User: Which surface does this 69-residue minibinder cover on its target, arsenate reductase from Lactococcus?

Target sequence: MIKLYYRKHSKASKDAIEWFKQQNLDINIQNINSISEGDIFQSLYLSDIDVPYILRRGLAFFFLYAEEKKAKELRFSESLAYLEKKPYLLRDPIIISSDSSLIGYNEAKLKKLLKV

Starting binder: SSAALIAELARRFFSILKSEELKEMFDKANEELKNGKISEEEFEKKKAEVVAEAKKDLKELDEEYEAAA

Folding the sequences together gives this model.
């Protein structure tokens, strides 16, 4: 089952949803605010980029923010739970299949995701 | 510099998430789901177990970072 996590009022999310509608595929569509820790892990695990761009402001901002606090408000071991509690930090859409993940709207990559 | 340190920590974070250990755990659960051996609900529970193991491995990175600080 393909899952699509969308953000309300996002052009990228709207474009992705419309693209799947045109494929006549029945997929699980959920608001990104409902994303689970497990699906955040799966999206990162299946990412095919050198530096995962799951964060809206890039990965560097996430870790730089934690470093600047120096109060150790965010540990690496706590990062998945932190993102689950604050999904506004995530890029949209997040699209997950059994063997692929895609962050953001990209038609060429969506076509690859459907190729089995 | 801070930028260089952050880049290295990010690389190690994703190296841990993509370790052979976690790959074996996740791919086994995913194959069982694909073959109909487990339900989607059971798959979510197994995925939570993979996440728990990932957190254990990431605690080692936390400790290295704290020791270097």
């Amino acid at each position: 089952m393909i899952k699509l996590y969308y953000r309300k009022h996002s052009k990228a999310s709207k474009d992705a949803i419309e693209w799947f509608k045109q494929q006549n595929l029945d997929i699980n569509i959920q608001n990104i605010n409902s994303i689970s820790e497990g699906d955040i892990f799966q999206s990162l695990y299946l990412s095919d980029i050198d530096v995962p761009y799951i964060l809206r402001r890039g990965l560097a901002f996430f870790f730089l923010y934690a470093e600047e606090k120096k109060a150790k408000e965010l540990r690496f071991s706590e990062s998945l739970a932190y993102l689950e509690k604050k999904p506004y930090l995530l890029r949209d859409p997040i699209i997950i299949s059994s063997d692929s993940s895609l962050i953001g709207y990209n038609e060429a990559k969506l076509k690859k995701l459907l190729k089995v | 510099s801070s930028a260089a340190l952050i880049a290295e920590l990010a690389r190690r974070f994703f190296s841990i998430l993509k370790s052979e250990e976690l790959k074996e755990m996740f791919d086994k659960a995913n194959e069982e789901l694909k073959n109909g051996k487990i339900s989607e609900e059971e798959f979510e529970k197994k995925k939570a177990e993979v996440v728990a193991e990932a957190k254990k491995d990431l605690k080692e990175l936390d400790e290295e970072y704290e020791a270097a600080a």

Model: Its three helices cover a largely hydrophobic surface that includes the target's Phe41, Leu44, Tyr45, Phe63 and Phe76, bordered by charged residues such as Glu37 and Arg75. All structures and outcomes here come from computation, with nothing measured experimentally. The starting binder is the first baseline, and any mutant that improves on the baseline replaces it.

User: What does N30S/V51A do?

Model: Binder Asn30 hydrogen-bonds to the backbone of target Ser98, and binder Val51 rests against target Glu37 and Phe41. The pair brings a large predicted loss. No reliable complex emerges, so although shortening these side chains may remove useful contacts, neither edit can be singled out.

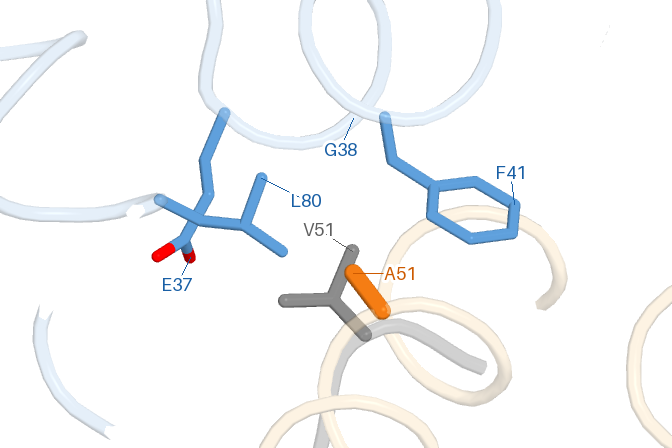
V51A near target Glu37 and Phe41, with the old side chain gray, the new one orange and target residues blue. In every panel, a dashed line is a polar contact in that particular model; the text counts only contacts that most of the models share.

User: And L9F/L58E?

Model: Both binder leucines touch target Phe76, and Leu58 also meets target Ser77. This mutant is a far poorer predicted binder, with no dependable placement. Burying a carboxylate beside an aromatic ring could be costly, though the bulkier phenylalanine may also interfere.

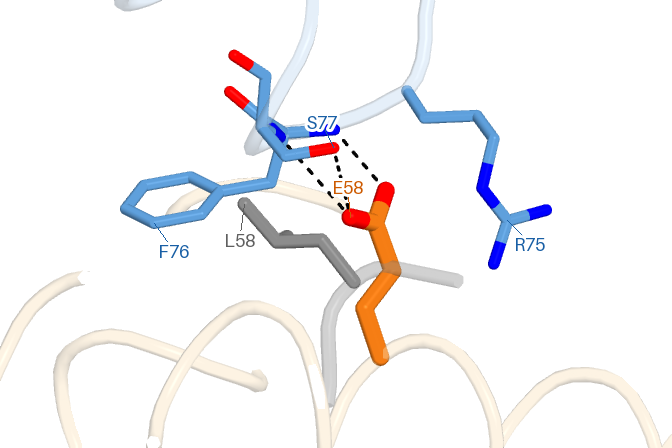
L58E beside target Arg75, Phe76 and Ser77.

User: What about F14L?

Model: Phe14, in the binder's first helix, lies against target Leu44, Pro52 and Leu59. The edit is predicted to be beneficial and enters the baseline. Leucine keeps the Leu44 and Pro52 contacts, binder Phe13 picks up target Leu59, and binder Lys34 gains a salt bridge to target Asp99. A smaller hydrophobic side chain may let the binder settle more comfortably.

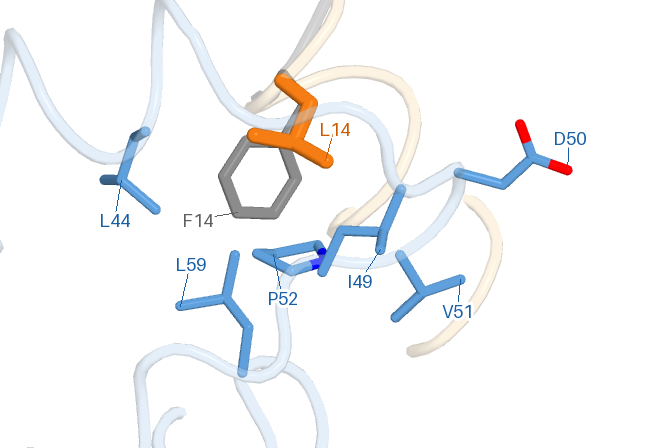
F14L among target Leu44, Pro52 and Leu59.

User: How does K47N fare?

Model: Lys47, in the binder's third helix, forms a salt bridge with target Asp39, hydrogen-bonds to Gln42 and touches Gly38, while lying near the like charge of target Lys3. The predicted effect is strongly negative. Asparagine only grazes target Gly38, Phe41 and Gln42, and binder Ile6 and Phe26 lose contacts too. It probably gives up lysine's interactions without supplying useful packing in return.

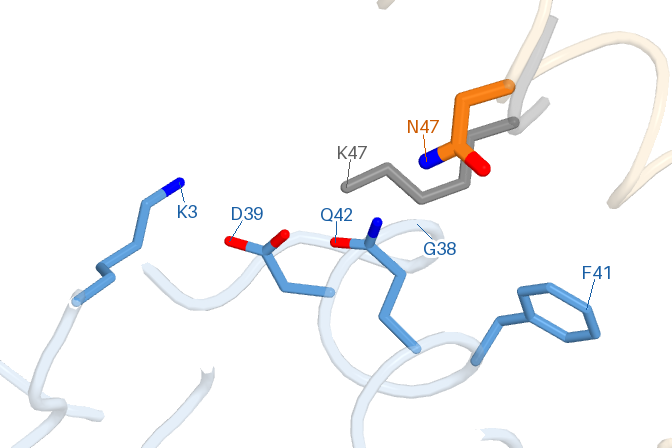
K47N with target Lys3, Gly38, Asp39 and Gln42.

User: What happens with V51W/Y65I?

Model: Binder Val51 sits on target Glu37 and Phe41, and binder Tyr65 on target Phe76. The result is a predicted loss. Both replacements keep those partners, and tryptophan adds target Leu80 and a hydrogen bond to Glu37. However, the binder's first helix loses contacts with target Leu59, Ala60 and Leu64, suggesting that local additions come at the expense of the fit elsewhere.

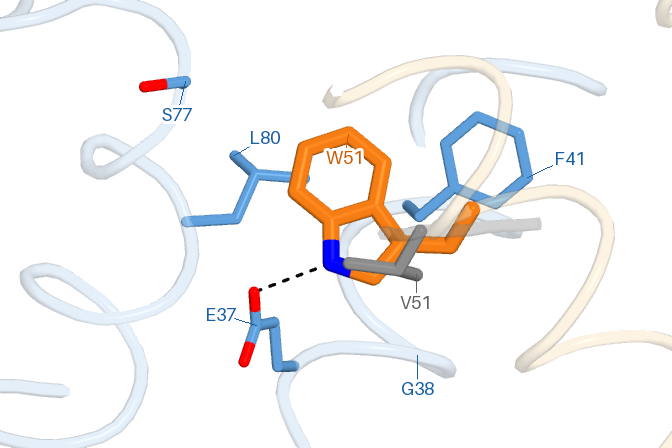
V51W against target Glu37, Phe41 and Leu80.

User: And L14Y?

Model: Binder Leu14 contacts target Leu44 and Pro52. Tyrosine here is predicted to be deleterious. It touches target Val51 instead, and binder Ala10 and Phe26 lose some packing. Since leucine outperforms both phenylalanine and tyrosine, this site seems to prefer a smaller aliphatic group to a ring.

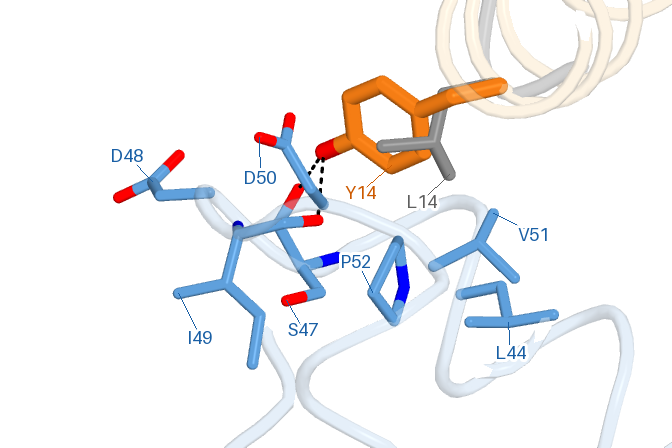
L14Y near target Leu44, Val51 and Pro52.

User: What comes of I6E/L22V?

Model: Binder Ile6 touches Ala60 and Leu64 in a target loop, while Leu22, in the binder's second helix, has no consistent partner. The pair gives a predicted gain and is carried forward. The new glutamate lies against target Phe63, and the valine reaches target Phe41. Either a better fit at the loop or the added hydrophobic contact could be responsible.

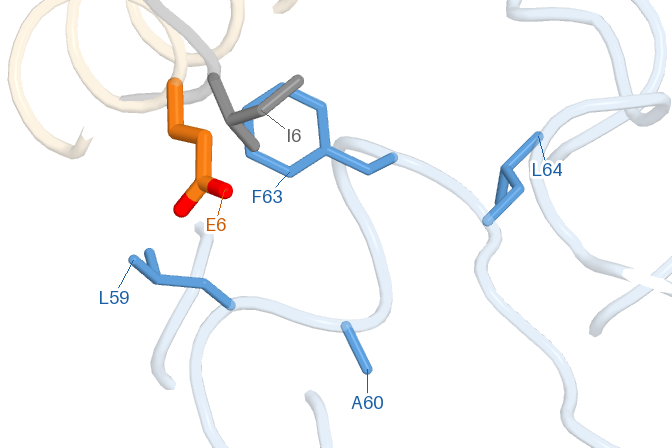
I6E beside target Ala60, Phe63 and Leu64.

User: How about L9R/K47V?

Model: Binder Leu9 now touches target Phe63 and Phe76, and binder Lys47 still engages target Gly38, Asp39 and Gln42, close to Lys3. This mutant is a better predicted binder and becomes the baseline. Arginine retains both aromatic contacts and adds target Leu64 and a salt bridge to Glu73. Valine rests on target Gly38, and binder Glu6 gains a hydrogen bond to the backbone of target Phe62.

Arginine's long stem plausibly substitutes for leucine while its tip pairs with a charge. Valine removes the repulsion from target Lys3, but so does asparagine, so any benefit there may also depend on nonpolar packing. The two contributions cannot be separated.

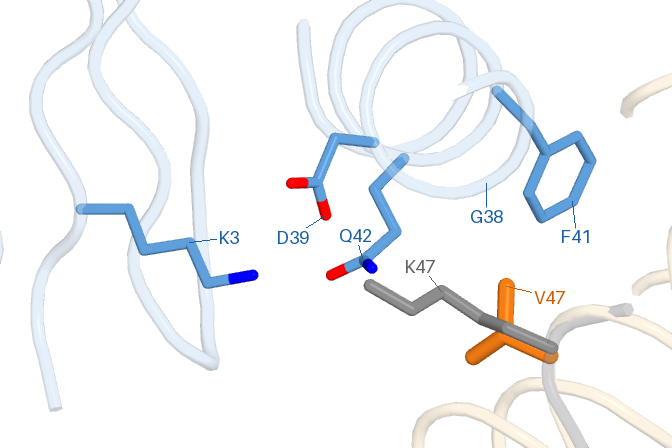
K47V with target Lys3, Gly38, Asp39 and Gln42.

User: What does E66A do?

Model: Binder Glu66 forms a salt bridge with target Arg75. The edit is predicted to be neutral, and the baseline stays. Alanine makes no lasting contact, so the bridge appears dispensable, perhaps because binder Asp62 also pairs with that arginine.

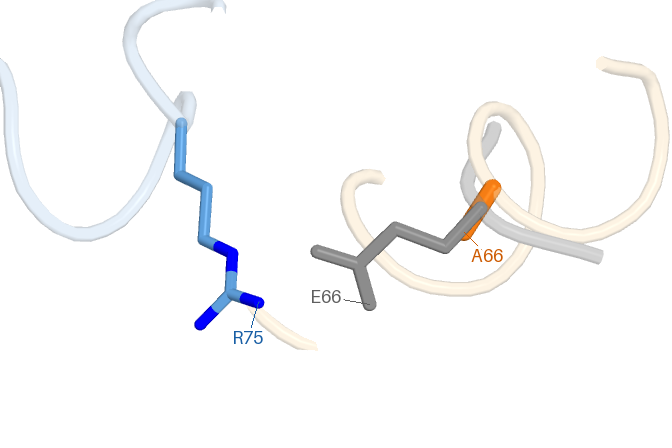
E66A opposite target Arg75.

User: And L5M/Y65K?

Model: Binder Leu5 only brushes target Leu64, whereas binder Tyr65 leans on target Phe76. The predicted effect is negative. Methionine finds no regular partner, lysine scarcely reaches Phe76, and binder Ser2 and Glu6 lose contacts with the target loop. Thinner cover over Phe76 is one possible cause, though either edit could disturb the first helix.

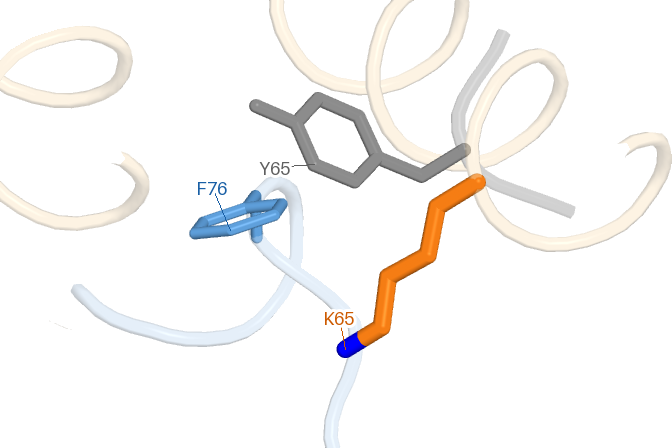
Y65K next to target Phe76.

User: What about E6L/R9Q?

Model: Binder Glu6 hydrogen-bonds to the backbone of target Phe62, Phe63 and Leu64, and binder Arg9 pairs with target Glu73 while touching Phe63, Leu64 and Phe76. Replacing both yields a predicted loss. Leucine still meets Phe62 and Phe63, and glutamine keeps only Phe76. The missing hydrogen bonds and salt bridge probably matter: even a loop rich in hydrophobic side chains has a polar backbone to satisfy.

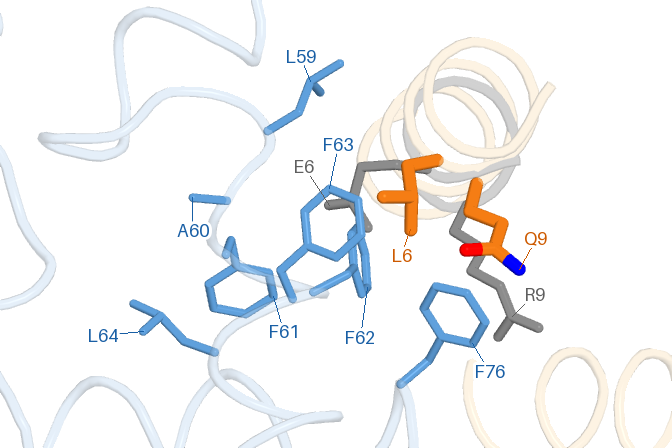
E6L/R9Q with target Phe62, Phe63, Leu64 and Phe76.

User: How does F13Y/N30E turn out?

Model: Binder Phe13 nestles among target Val51, Phe63, Phe76, Ser79 and Leu80, and binder Asn30 bonds to the backbone of target Ser98. The pair is predicted to be strongly deleterious, and the bound arrangement is uncertain. A hydroxyl may be hard to accommodate in that mostly nonpolar pocket, while glutamate cannot donate a hydrogen bond as asparagine can.

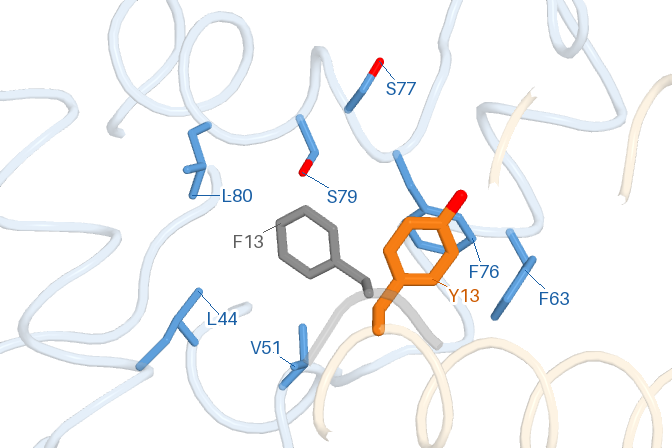
F13Y among target Val51, Phe63, Phe76 and Leu80.

User: And E6D/F13V?

Model: Binder Glu6 holds the target loop's backbone, and binder Phe13 fills the pocket beside it. This mutant is a poorer predicted binder. Aspartate turns to a salt bridge with target Lys72, valine touches only target Phe76, and binder Arg9 loses its bridge to target Glu73. Both replacements may be too short to do their predecessors' jobs.

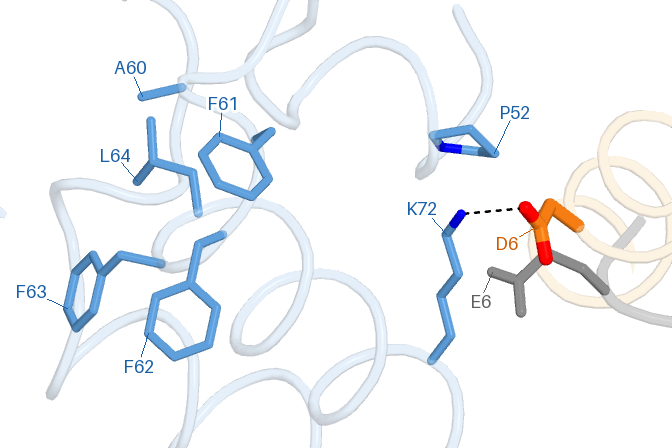
E6D near target Phe62, Phe63, Leu64 and Lys72.

User: What does F13I do alone?

Model: Binder Phe13 spans the pocket from target Val51 and Phe63 to Phe76, Ser79 and Leu80. Isoleucine produces a predicted loss. It retains only Phe76, while binder Glu6 loses its hydrogen bond to target Leu64 and binder Arg9 its salt bridge. Hydrophobicity alone seems insufficient, and the ring's reach may help position its neighbors.

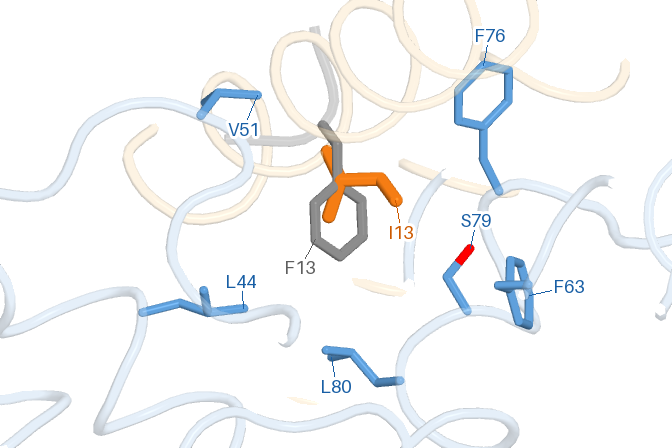
F13I with target Val51, Phe63, Phe76 and Leu80.

User: How about K18D/V47E?

Model: Binder Lys18 lies along target Tyr45 and hydrogen-bonds to the backbone of Ser47, while binder Val47 touches target Gly38. A large predicted loss follows, without a trustworthy model of the complex. Aspartate lacks lysine's reach and donor group, and glutamate might be repelled by target Asp39, but both explanations are conjecture.

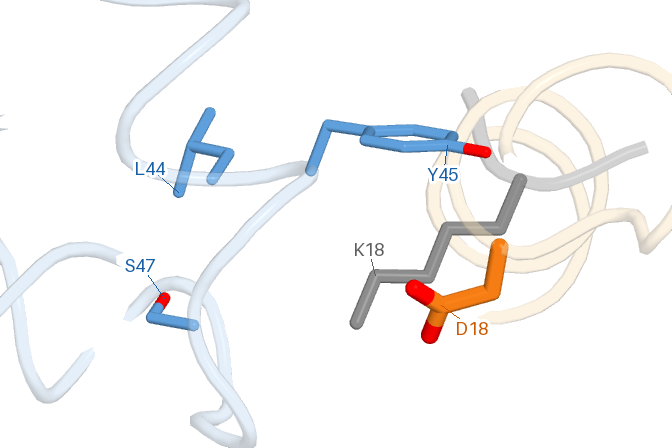
K18D, superimposed on the baseline's pose, near target Leu44, Tyr45 and Ser47.

User: And K55R?

Model: Binder Lys55 makes a salt bridge with target Glu37. Predicted binding is essentially unchanged, so lysine stays. Arginine preserves the bridge and adds packing and a backbone hydrogen bond at target Ser77. The contacts do not explain why these additions bring no gain.

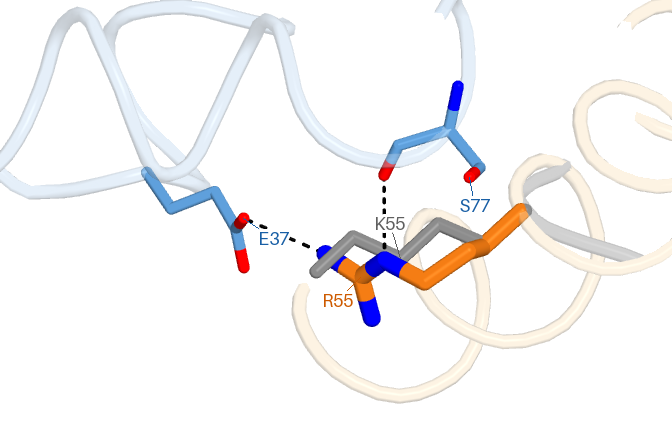
K55R with target Glu37 and Ser77.

User: What happens with K23L/L61I?

Model: Binder Lys23 rests on target Tyr45, and binder Leu61 on target Phe76. The predicted effect is sharply negative, leaving the binder's position unresolved. Isoleucine's branching near the backbone could disturb helix packing, but there are no reliable contacts to show which edit matters.

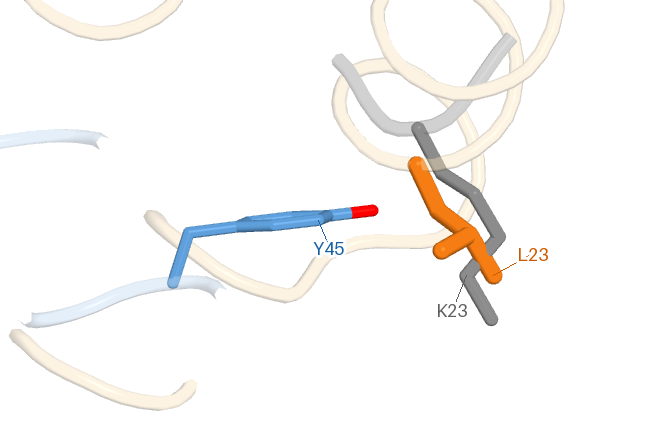
K23L beside target Tyr45.

User: What about L58F/D62E?

Model: Binder Leu58 touches target Phe76 and Ser77. Binder Asp62 hydrogen-bonds to the backbone of both and to the serine side chain, and pairs with target Arg75. The mutant is a much poorer predicted binder, with no convincing bound structure. Both edits add size while preserving chemical character, suggesting that this patch has little spare room.

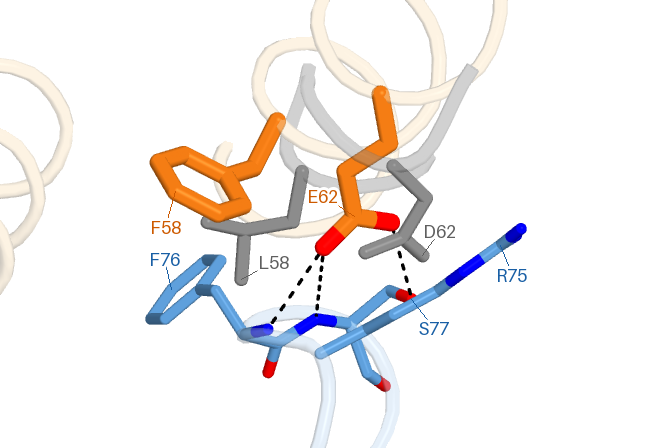
L58F/D62E against target Arg75, Phe76 and Ser77.

User: And D27G?

Model: Binder Asp27 hydrogen-bonds to target Tyr45. The edit is predicted to be neutral and is not carried forward. Glycine has no persistent contact, but binder Val22 now touches that tyrosine, which may offset the missing bond.

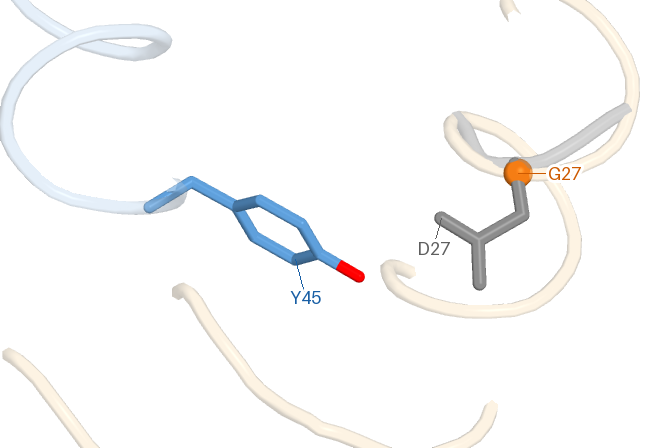
D27G near target Tyr45.

User: Which design comes out best overall?

Model: The one carrying I6E/L9R/F14L/L22V/K47V. It is a far better predicted binder than the start, and its interface is modelled with confidence.

Its sequence: SSAALEAERARRFLSILKSEEVKEMFDKANEELKNGKISEEEFEKKVAEVVAEAKKDLKELDEEYEAAA

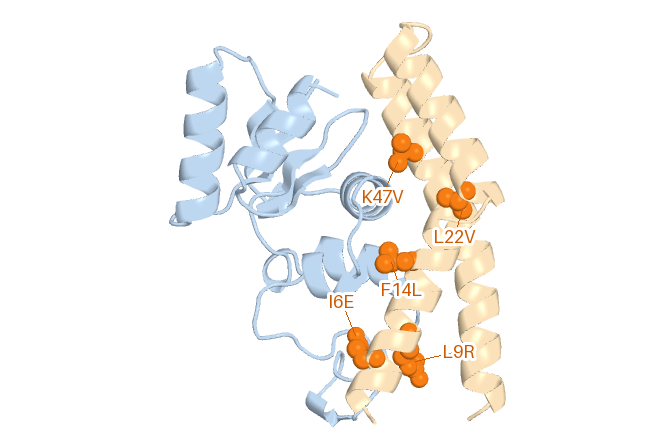
The whole final complex, with the target pale blue, the binder pale orange and side chains that differ from the start as orange spheres.

User: What does this target want from a binder?

Model: On the binder's first helix, the predictions favor phenylalanine at 13, filling the pocket by target Phe63 and Phe76, and leucine over an aromatic ring at 14. Single edits support both choices. Paired edits suggest glutamate at 6 to reach the target loop's backbone, and arginine at 9 to combine packing with a salt bridge to target Glu73.

Elsewhere on the binder, the predictions favor compact hydrophobic side chains at 22, 47 and 51, facing the target helix that carries Gly38 and Phe41. They also favor keeping binder Leu58, Leu61, Asp62 and Tyr65 around target Phe76, binder Lys18 and Lys23 on target Tyr45, and binder Asn30 by target Ser98, although all this evidence comes from pairs. Binder positions 27, 55 and 66 tolerate the replacements tried.

The changes to avoid in the binder are smaller branched residues at 13, tyrosine at 14, asparagine at 47 and, less certainly, added charge or bulk at 58. An extra local contact is no guarantee of a predicted gain, especially when the first helix loses its hold on the target loop.